Designing a minibinder against a PIN domain protein

Our target is a PIN domain-containing protein from Bacillota, and its sequence may represent just one domain.

Target sequence: MLDTNILISGMVFRGPERRLLDTIYHQRLTLVINSYIVEETKEVLQRKFPAHVPVFDRLLSLLKVEFTSMPSPASIAKIRPIIRDPQDAAILASAIEAQPDLFISGDLDLHTPEVGSLIKVLTTAEALKRLINKKFHCG

Starting design: NKEFKKLIDKLLKKIEEDESSLYKIAAKYMIELAAEDAKKKKITSFKEFKKLFKKYFKGDDLIEVIAQ

This is the structural model for those sequences.
Amino acid sequence: MLDTNILISGMVFRGPERRLLDTIYHQRLTLVINSYIVEETKEVLQRKFPAHVPVFDRLLSLLKVEFTSMPSPASIAKIRPIIRDPQDAAILASAIEAQPDLFISGDLDLHTPEVGSLIKVLTTAEALKRLINKKFHCG
Amino acid sequence: NKEFKKLIDKLLKKIEEDESSLYKIAAKYMIELAAEDAKKKKITSFKEFKKLFKKYFKGDDLIEVIAQ
Repeated sequence: MLDTNILISGMVFRGPERRLLDTIYHQRLTLVINSYIVEETKEVLQRKFPAHVPVFDRLLSLLKVEFTSMPSPASIAKIRPIIRDPQDAAILASAIEAQPDLFISGDLDLHTPEVGSLIKVLTTAEALKRLINKKFHCG
Repeated sequence: NKEFKKLIDKLLKKIEEDESSLYKIAAKYMIELAAEDAKKKKITSFKEFKKLFKKYFKGDDLIEVIAQ
């Protein structure tokens, strides 16, 4: 599962996030996403990079996507004591319920010991190291 | 328009040189969007056509192809 900032950075800028999205595409990996992440990504794109809103729709059509349900209010309530920002709490609750193989975020609020006790959060660089080693098995 | 098509073909050729499959798809889609916008604005001047495409590809290596 990827947070909104990784999706936007990969679409708009050259860098490790673009390389991560391209690796997901080539390896036929499944992107786990829900309506919260989709709508937040579109909102940011409409404000900052409006020409990329339709590109995001195209990106989702090209990737292997698994849509998951929104997190329950009870799950969000469990997260609120350690994540005060409602958006971050919703993203974290979504990741915990979905049980993705990798949860990737650059948000410092998600890289705390408290969050780490609930789910492992990877940086983009950490995720790339794991995925690229699989792509170059014998090399 | 012949000059419009020639610019688009140059951009497509340059795009195919990139190693990223997702970038190629995204850049081709940006070309489609810019061309549709040019149609809606009824742009008939090649100078205005290039100006519109420069706005779409600001910050991208493809701007060098458009500027030629």

Every structure here is a computer model, and every binding outcome is a prediction drawn from such models.

The 68-residue binder rests mainly on its second helix. Its L22 touches target L21, Y25, L59 and L62, while its I25, Y29, M30 and L33 extend along a patch that includes target A51, P54, V55 and R58. Binder Y23 lies against target R18. Binder S20 and S21 hydrogen-bond to target D22, and binder D18 and D61 form salt bridges with target R14. This design is our first running best.

Can we order D18→E with S21→E without worrying about losing binding?

Result: Predicted binding holds about steady, though the variant cannot be placed reliably. Binder D18 pairs with target R14, and S21 hydrogen-bonds to target D22 and H26. Whether the longer glutamates keep those contacts is unknown, and we keep the starting design.

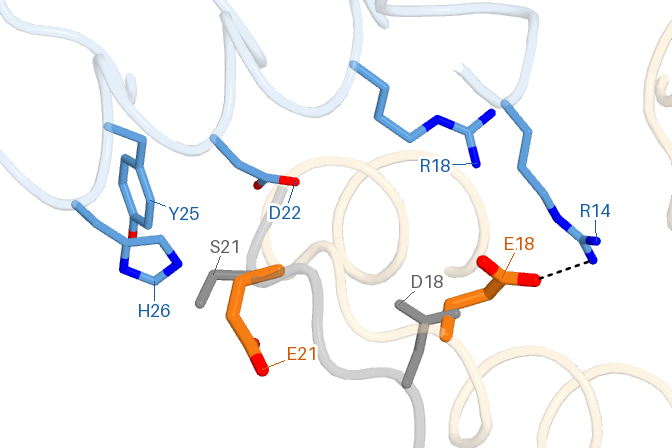
S21→E and D18→E near target R14, R18, D22, Y25 and H26, with old side chains gray, new ones orange and target residues blue. Throughout, dashed lines are the polar contacts of just the one model drawn; only those that persist from model to model count as bonds in the text.

Are L22→V and Y29→F tolerated together without loss of affinity?

Result: Yes, predicted affinity is about unchanged. The shorter V22 keeps its backbone hydrogen bond to target D22 and touches Y25, but no longer reaches L21, L59 or L62. F29 covers target P54, V55 and R58 as tyrosine does, suggesting the hydroxyl is dispensable. Neither mutation is kept.

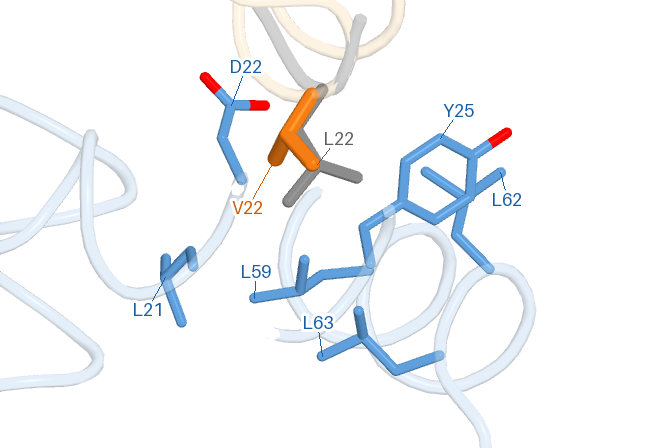
L22→V with target L21, D22, Y25, L59, L62 and L63.

Would S20→N with M30→Y disrupt binding to the target?

Result: Yes, modeled binding weakens, and no dependable pose emerges. Binder S20's hydrogen bond to target D22 may be lost, or a rigid ring may fit poorly where M30 meets target A51 and V55. We cannot separate the two.

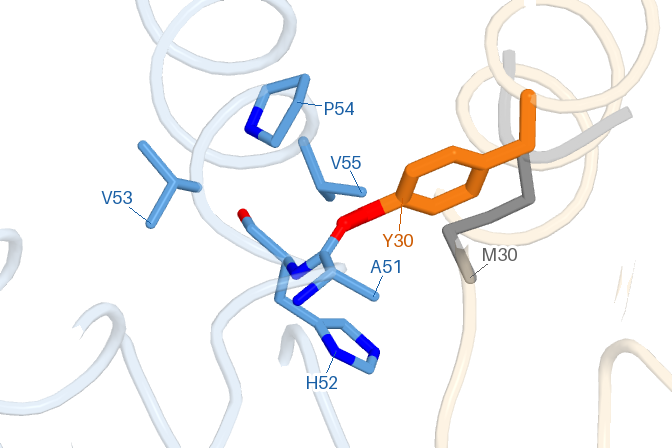
M30→Y with target A51, H52, V53, P54 and V55.

Which better describes the M30→A variant: a stronger binder than the running best, or a weaker one?

Result: A weaker one, by prediction. Its placement is uncertain, but alanine is probably too short to replace methionine's hydrophobic contact with target A51 and V55.

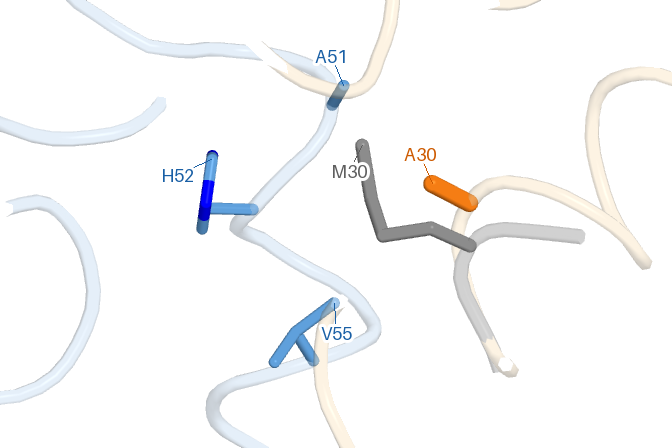
M30→A laid onto the earlier design's pose, with target A51, H52 and V55.

True or false: the variant with A26→D and D61→S would outperform the running best.

Result: False, it is expected to underperform, and its pose is unresolved. Binder A26 only grazes target V55, so aspartate would bring charge beside a nonpolar surface. Serine cannot reproduce D61's salt bridge with target R14. Either could be costly.

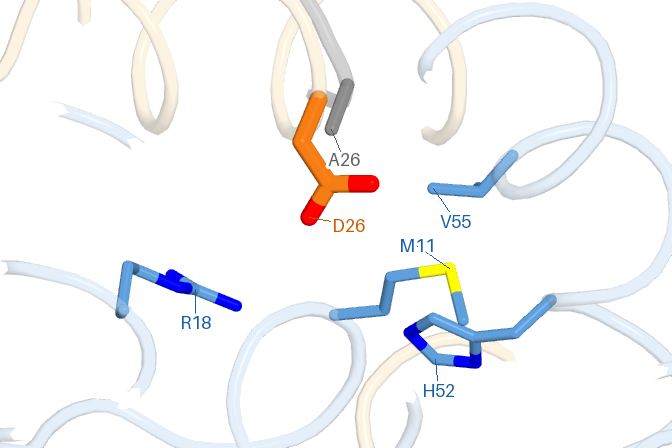
A26→D with target M11, R18, H52 and V55.

Can we order S21→Y without worrying about losing binding?

Result: Binding is predicted to stay about level, though without a trustworthy pose. Binder S21 hydrogen-bonds to target H26 and, through its backbone, to D22. A backbone bond could survive substitution, but we cannot confirm that. The starting design stays.

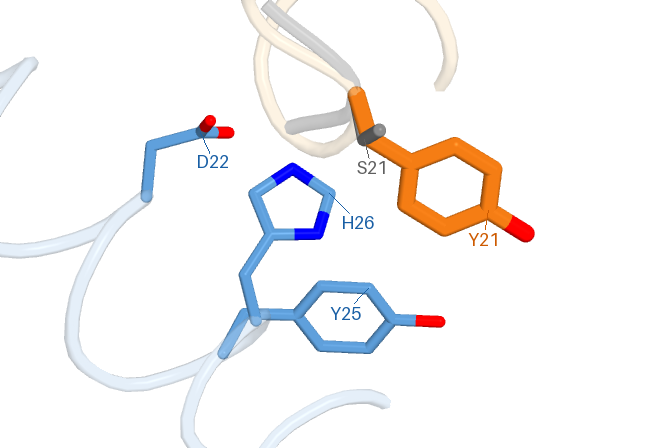
S21→Y with target D22, Y25 and H26.

Are S20→Y and M30→L tolerated together without loss of affinity?

Result: Yes, and predicted affinity even improves. Binder Y20 trades serine's hydrogen bond to target D22 for broader contact with R18, R19 and D22, plausibly because a flat ring suits long arginine side chains. L30 preserves the contact with target A51 and V55. The credit belongs to the pair, and both enter the new running best.

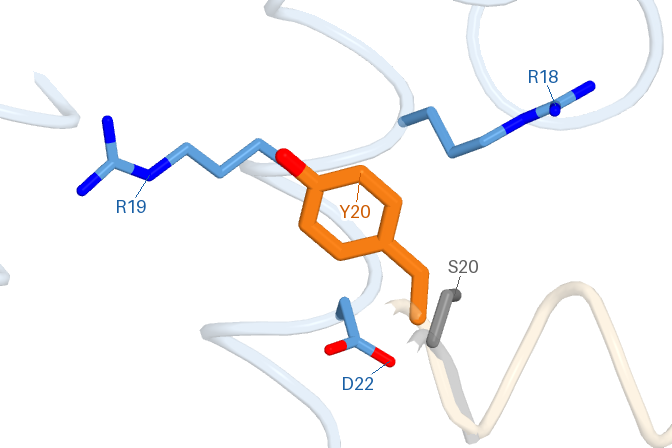
S20→Y with target R18, R19 and D22.

Would Y56→A with K58→R disrupt binding to the target?

Result: Yes, computed binding falls, with no reliable placement. Binder Y56 leans on target A51, while K58 only brushes target V12, K48, F49 and H52. Losing the ring may remove useful packing, although the arginine could also be responsible.

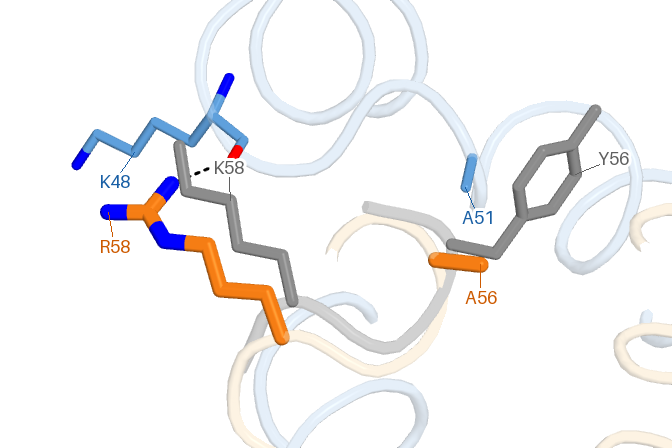
K58→R and Y56→A with target K48 and A51.

Is the variant with E19→F and Y20→F a stronger binder than the running best, or a weaker one?

Result: A much weaker one in the prediction, and its position is unclear. Binder E19 has only marginal contact with target D22, while Y20 covers target R18, R19 and D22. Removing a charge and a hydroxyl may leave this loop too nonpolar for its charged surroundings.

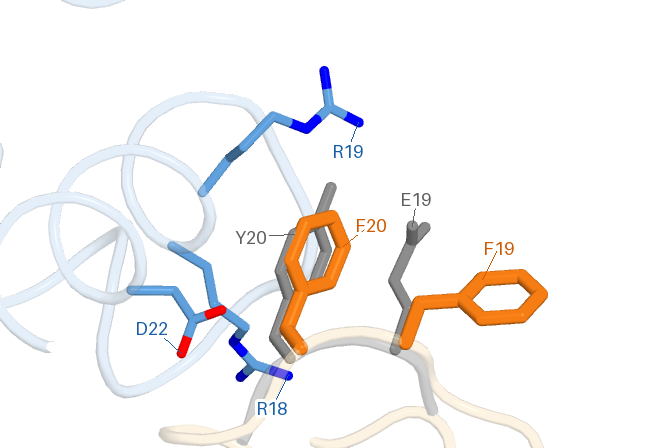
Y20→F and E19→F with target R18, R19 and D22.

True or false: the variant with E19→L and A26→V would outperform the running best.

Result: False, it is predicted to fall far behind, with no credible pose. Binder E19 and A26 hardly reach target D22 and V55, respectively, so contacts explain little. Losing the glutamate may matter, as may valine's modest tendency to form helices.

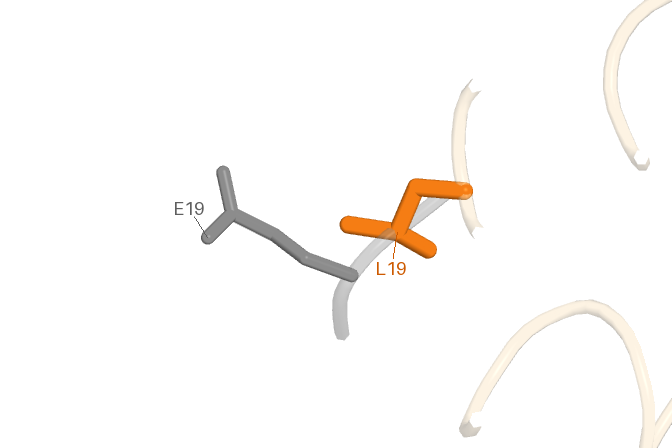
E19→L laid onto the earlier design's pose, with no target residue close enough to draw.

Can we order L22→M with G59→I without worrying about losing binding?

Result: No, predicted binding drops, and the arrangement is uncertain. Binder L22 sits among target L21, Y25, L59 and L62, and G59 skims target V12, F13 and F49. Methionine may fit less well, or isoleucine may strain a loop that needs glycine's flexibility.

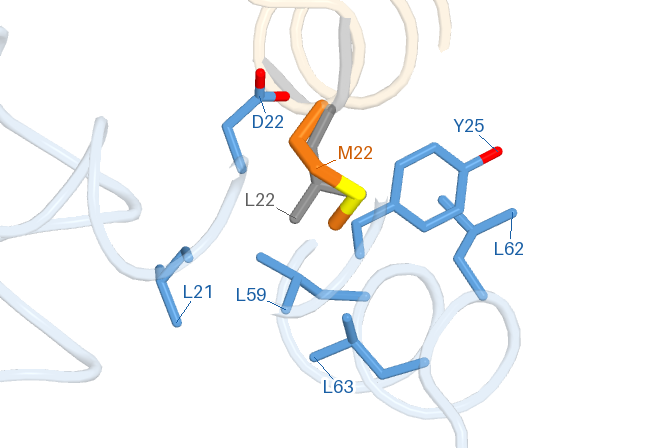
L22→M with target L21, D22, Y25, L59, L62 and L63.

Is E19→D tolerated without loss of affinity?

Result: No, some predicted affinity is lost, and the model settles on no firm pose. The charge is unchanged, and binder E19's faint contact with target D22 offers no explanation. Since every variant replacing E19 fares worse, glutamate may help shape the loop.

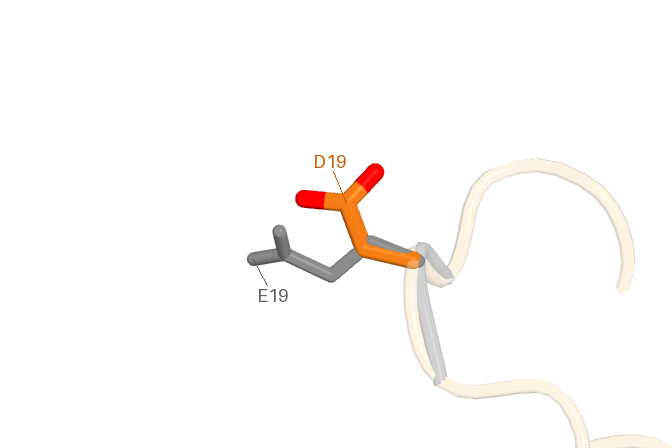
E19→D, with no target residue close enough to draw.

Would Y23→L disrupt binding to the target?

Result: Yes, binding is expected to weaken, and the pose is doubtful. Binder Y23 rests against target R18, and leucine may be a poor substitute for a ring beside arginine's flat, charged tip.

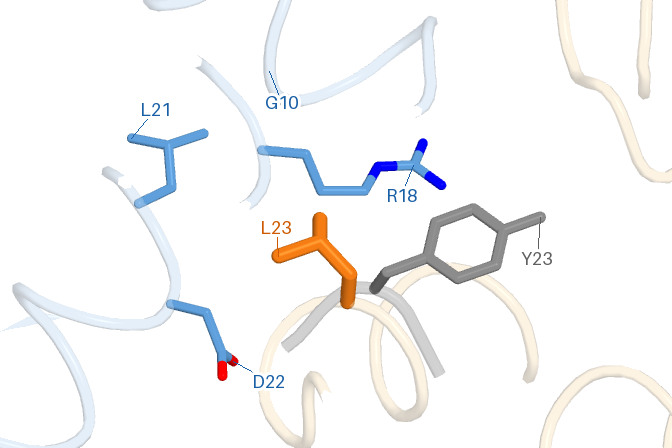
Y23→L with target G10, R18, L21 and D22.

Is the D61→N variant a stronger binder than the running best, or a weaker one?

Result: A weaker one, as modeled. Binder D61 forms a salt bridge with target R14, whereas N61 scarcely touches it. The two side chains are nearly the same size, which points to the negative charge as what matters.

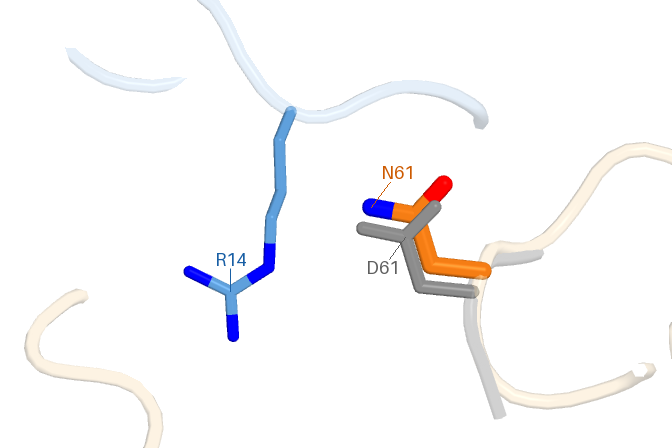
D61→N with target R14.

True or false: the A26→F variant would outperform the running best.

Result: True, by a large predicted margin. Where alanine just reaches target V55, binder F26 lies against both V55 and L59, apparently filling unused hydrophobic space. Binder L22 gives up target L59 and L62 and settles against D22, while binder K58 gains contact with target F49. We carry F26 into the new running best.

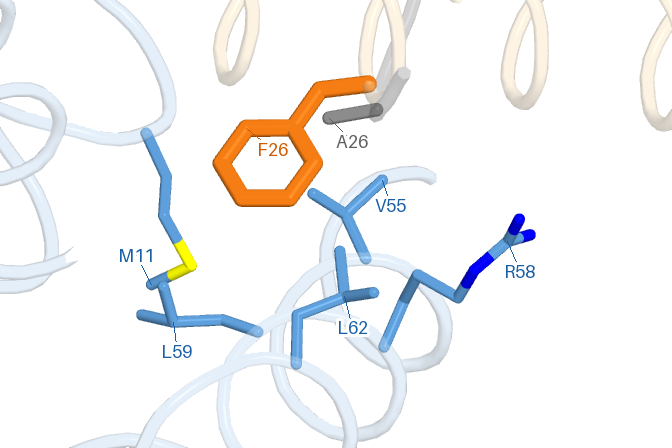
A26→F with target M11, V55, R58, L59 and L62.

Can we order Y23→W without worrying about losing binding?

Result: No, predicted binding drops sharply. Binder W23 still contacts target R18, and binder D60 even gains a salt bridge to it, but binder L30 loses target A51. The larger ring may shift the helix, though these contacts do not fully explain so large a loss.

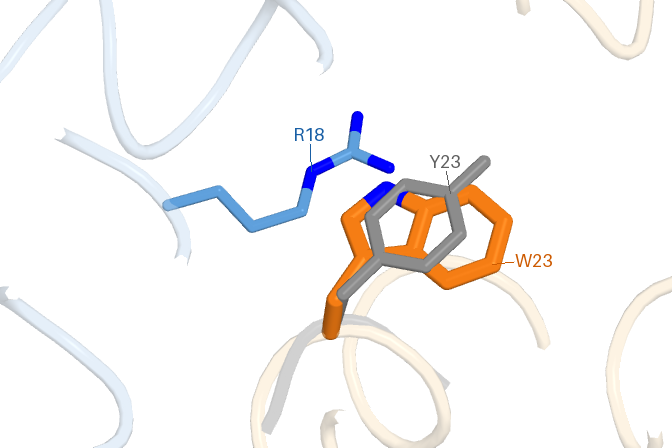
Y23→W with target R18.

Is Y29→L tolerated without loss of affinity?

Result: Yes, computed affinity is about the same. Binder L29 keeps target V55 and R58 while giving up P54, so a ring seems optional here. The running best retains tyrosine.

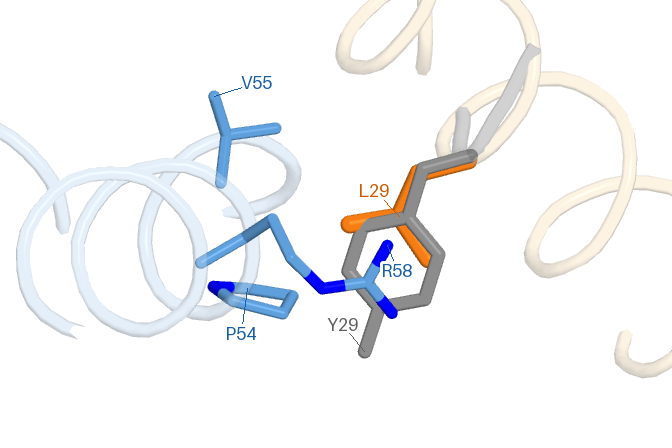
Y29→L with target P54, V55 and R58.

The best design overall carries S20→Y, A26→F and M30→L. It is predicted to bind far better than the start, and its interface is modeled with confidence.

Final design: NKEFKKLIDKLLKKIEEDEYSLYKIFAKYLIELAAEDAKKKKITSFKEFKKLFKKYFKGDDLIEVIAQ

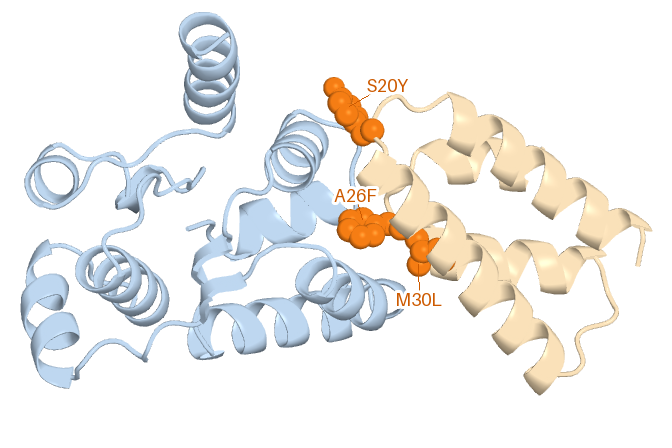
The whole final complex, with the target pale blue, the binder pale orange and side chains that differ from the start as orange spheres.

What does this target want from a binder? The predictions favor a helix with a hydrophobic face: phenylalanine at binder position 26 against target V55 and L59, leucine at 30 against A51, H52 and V55, and support from binder I25 and L33. Binder position 29 accepts tyrosine, leucine or, in a paired variant, phenylalanine. Position 22 appears to accept leucine or valine, both keeping the backbone bond to target D22.

Around the target's arginines, the predictions favor binder tyrosines at 20 and 23 and aspartates at 18 and 61, with D61's charge the best supported of the salt bridges. They also favor keeping binder E19 and, more tentatively, Y56, K58 and G59. They argue against shortening E19, putting leucine or tryptophan at 23, trimming position 30 to alanine or neutralizing D61.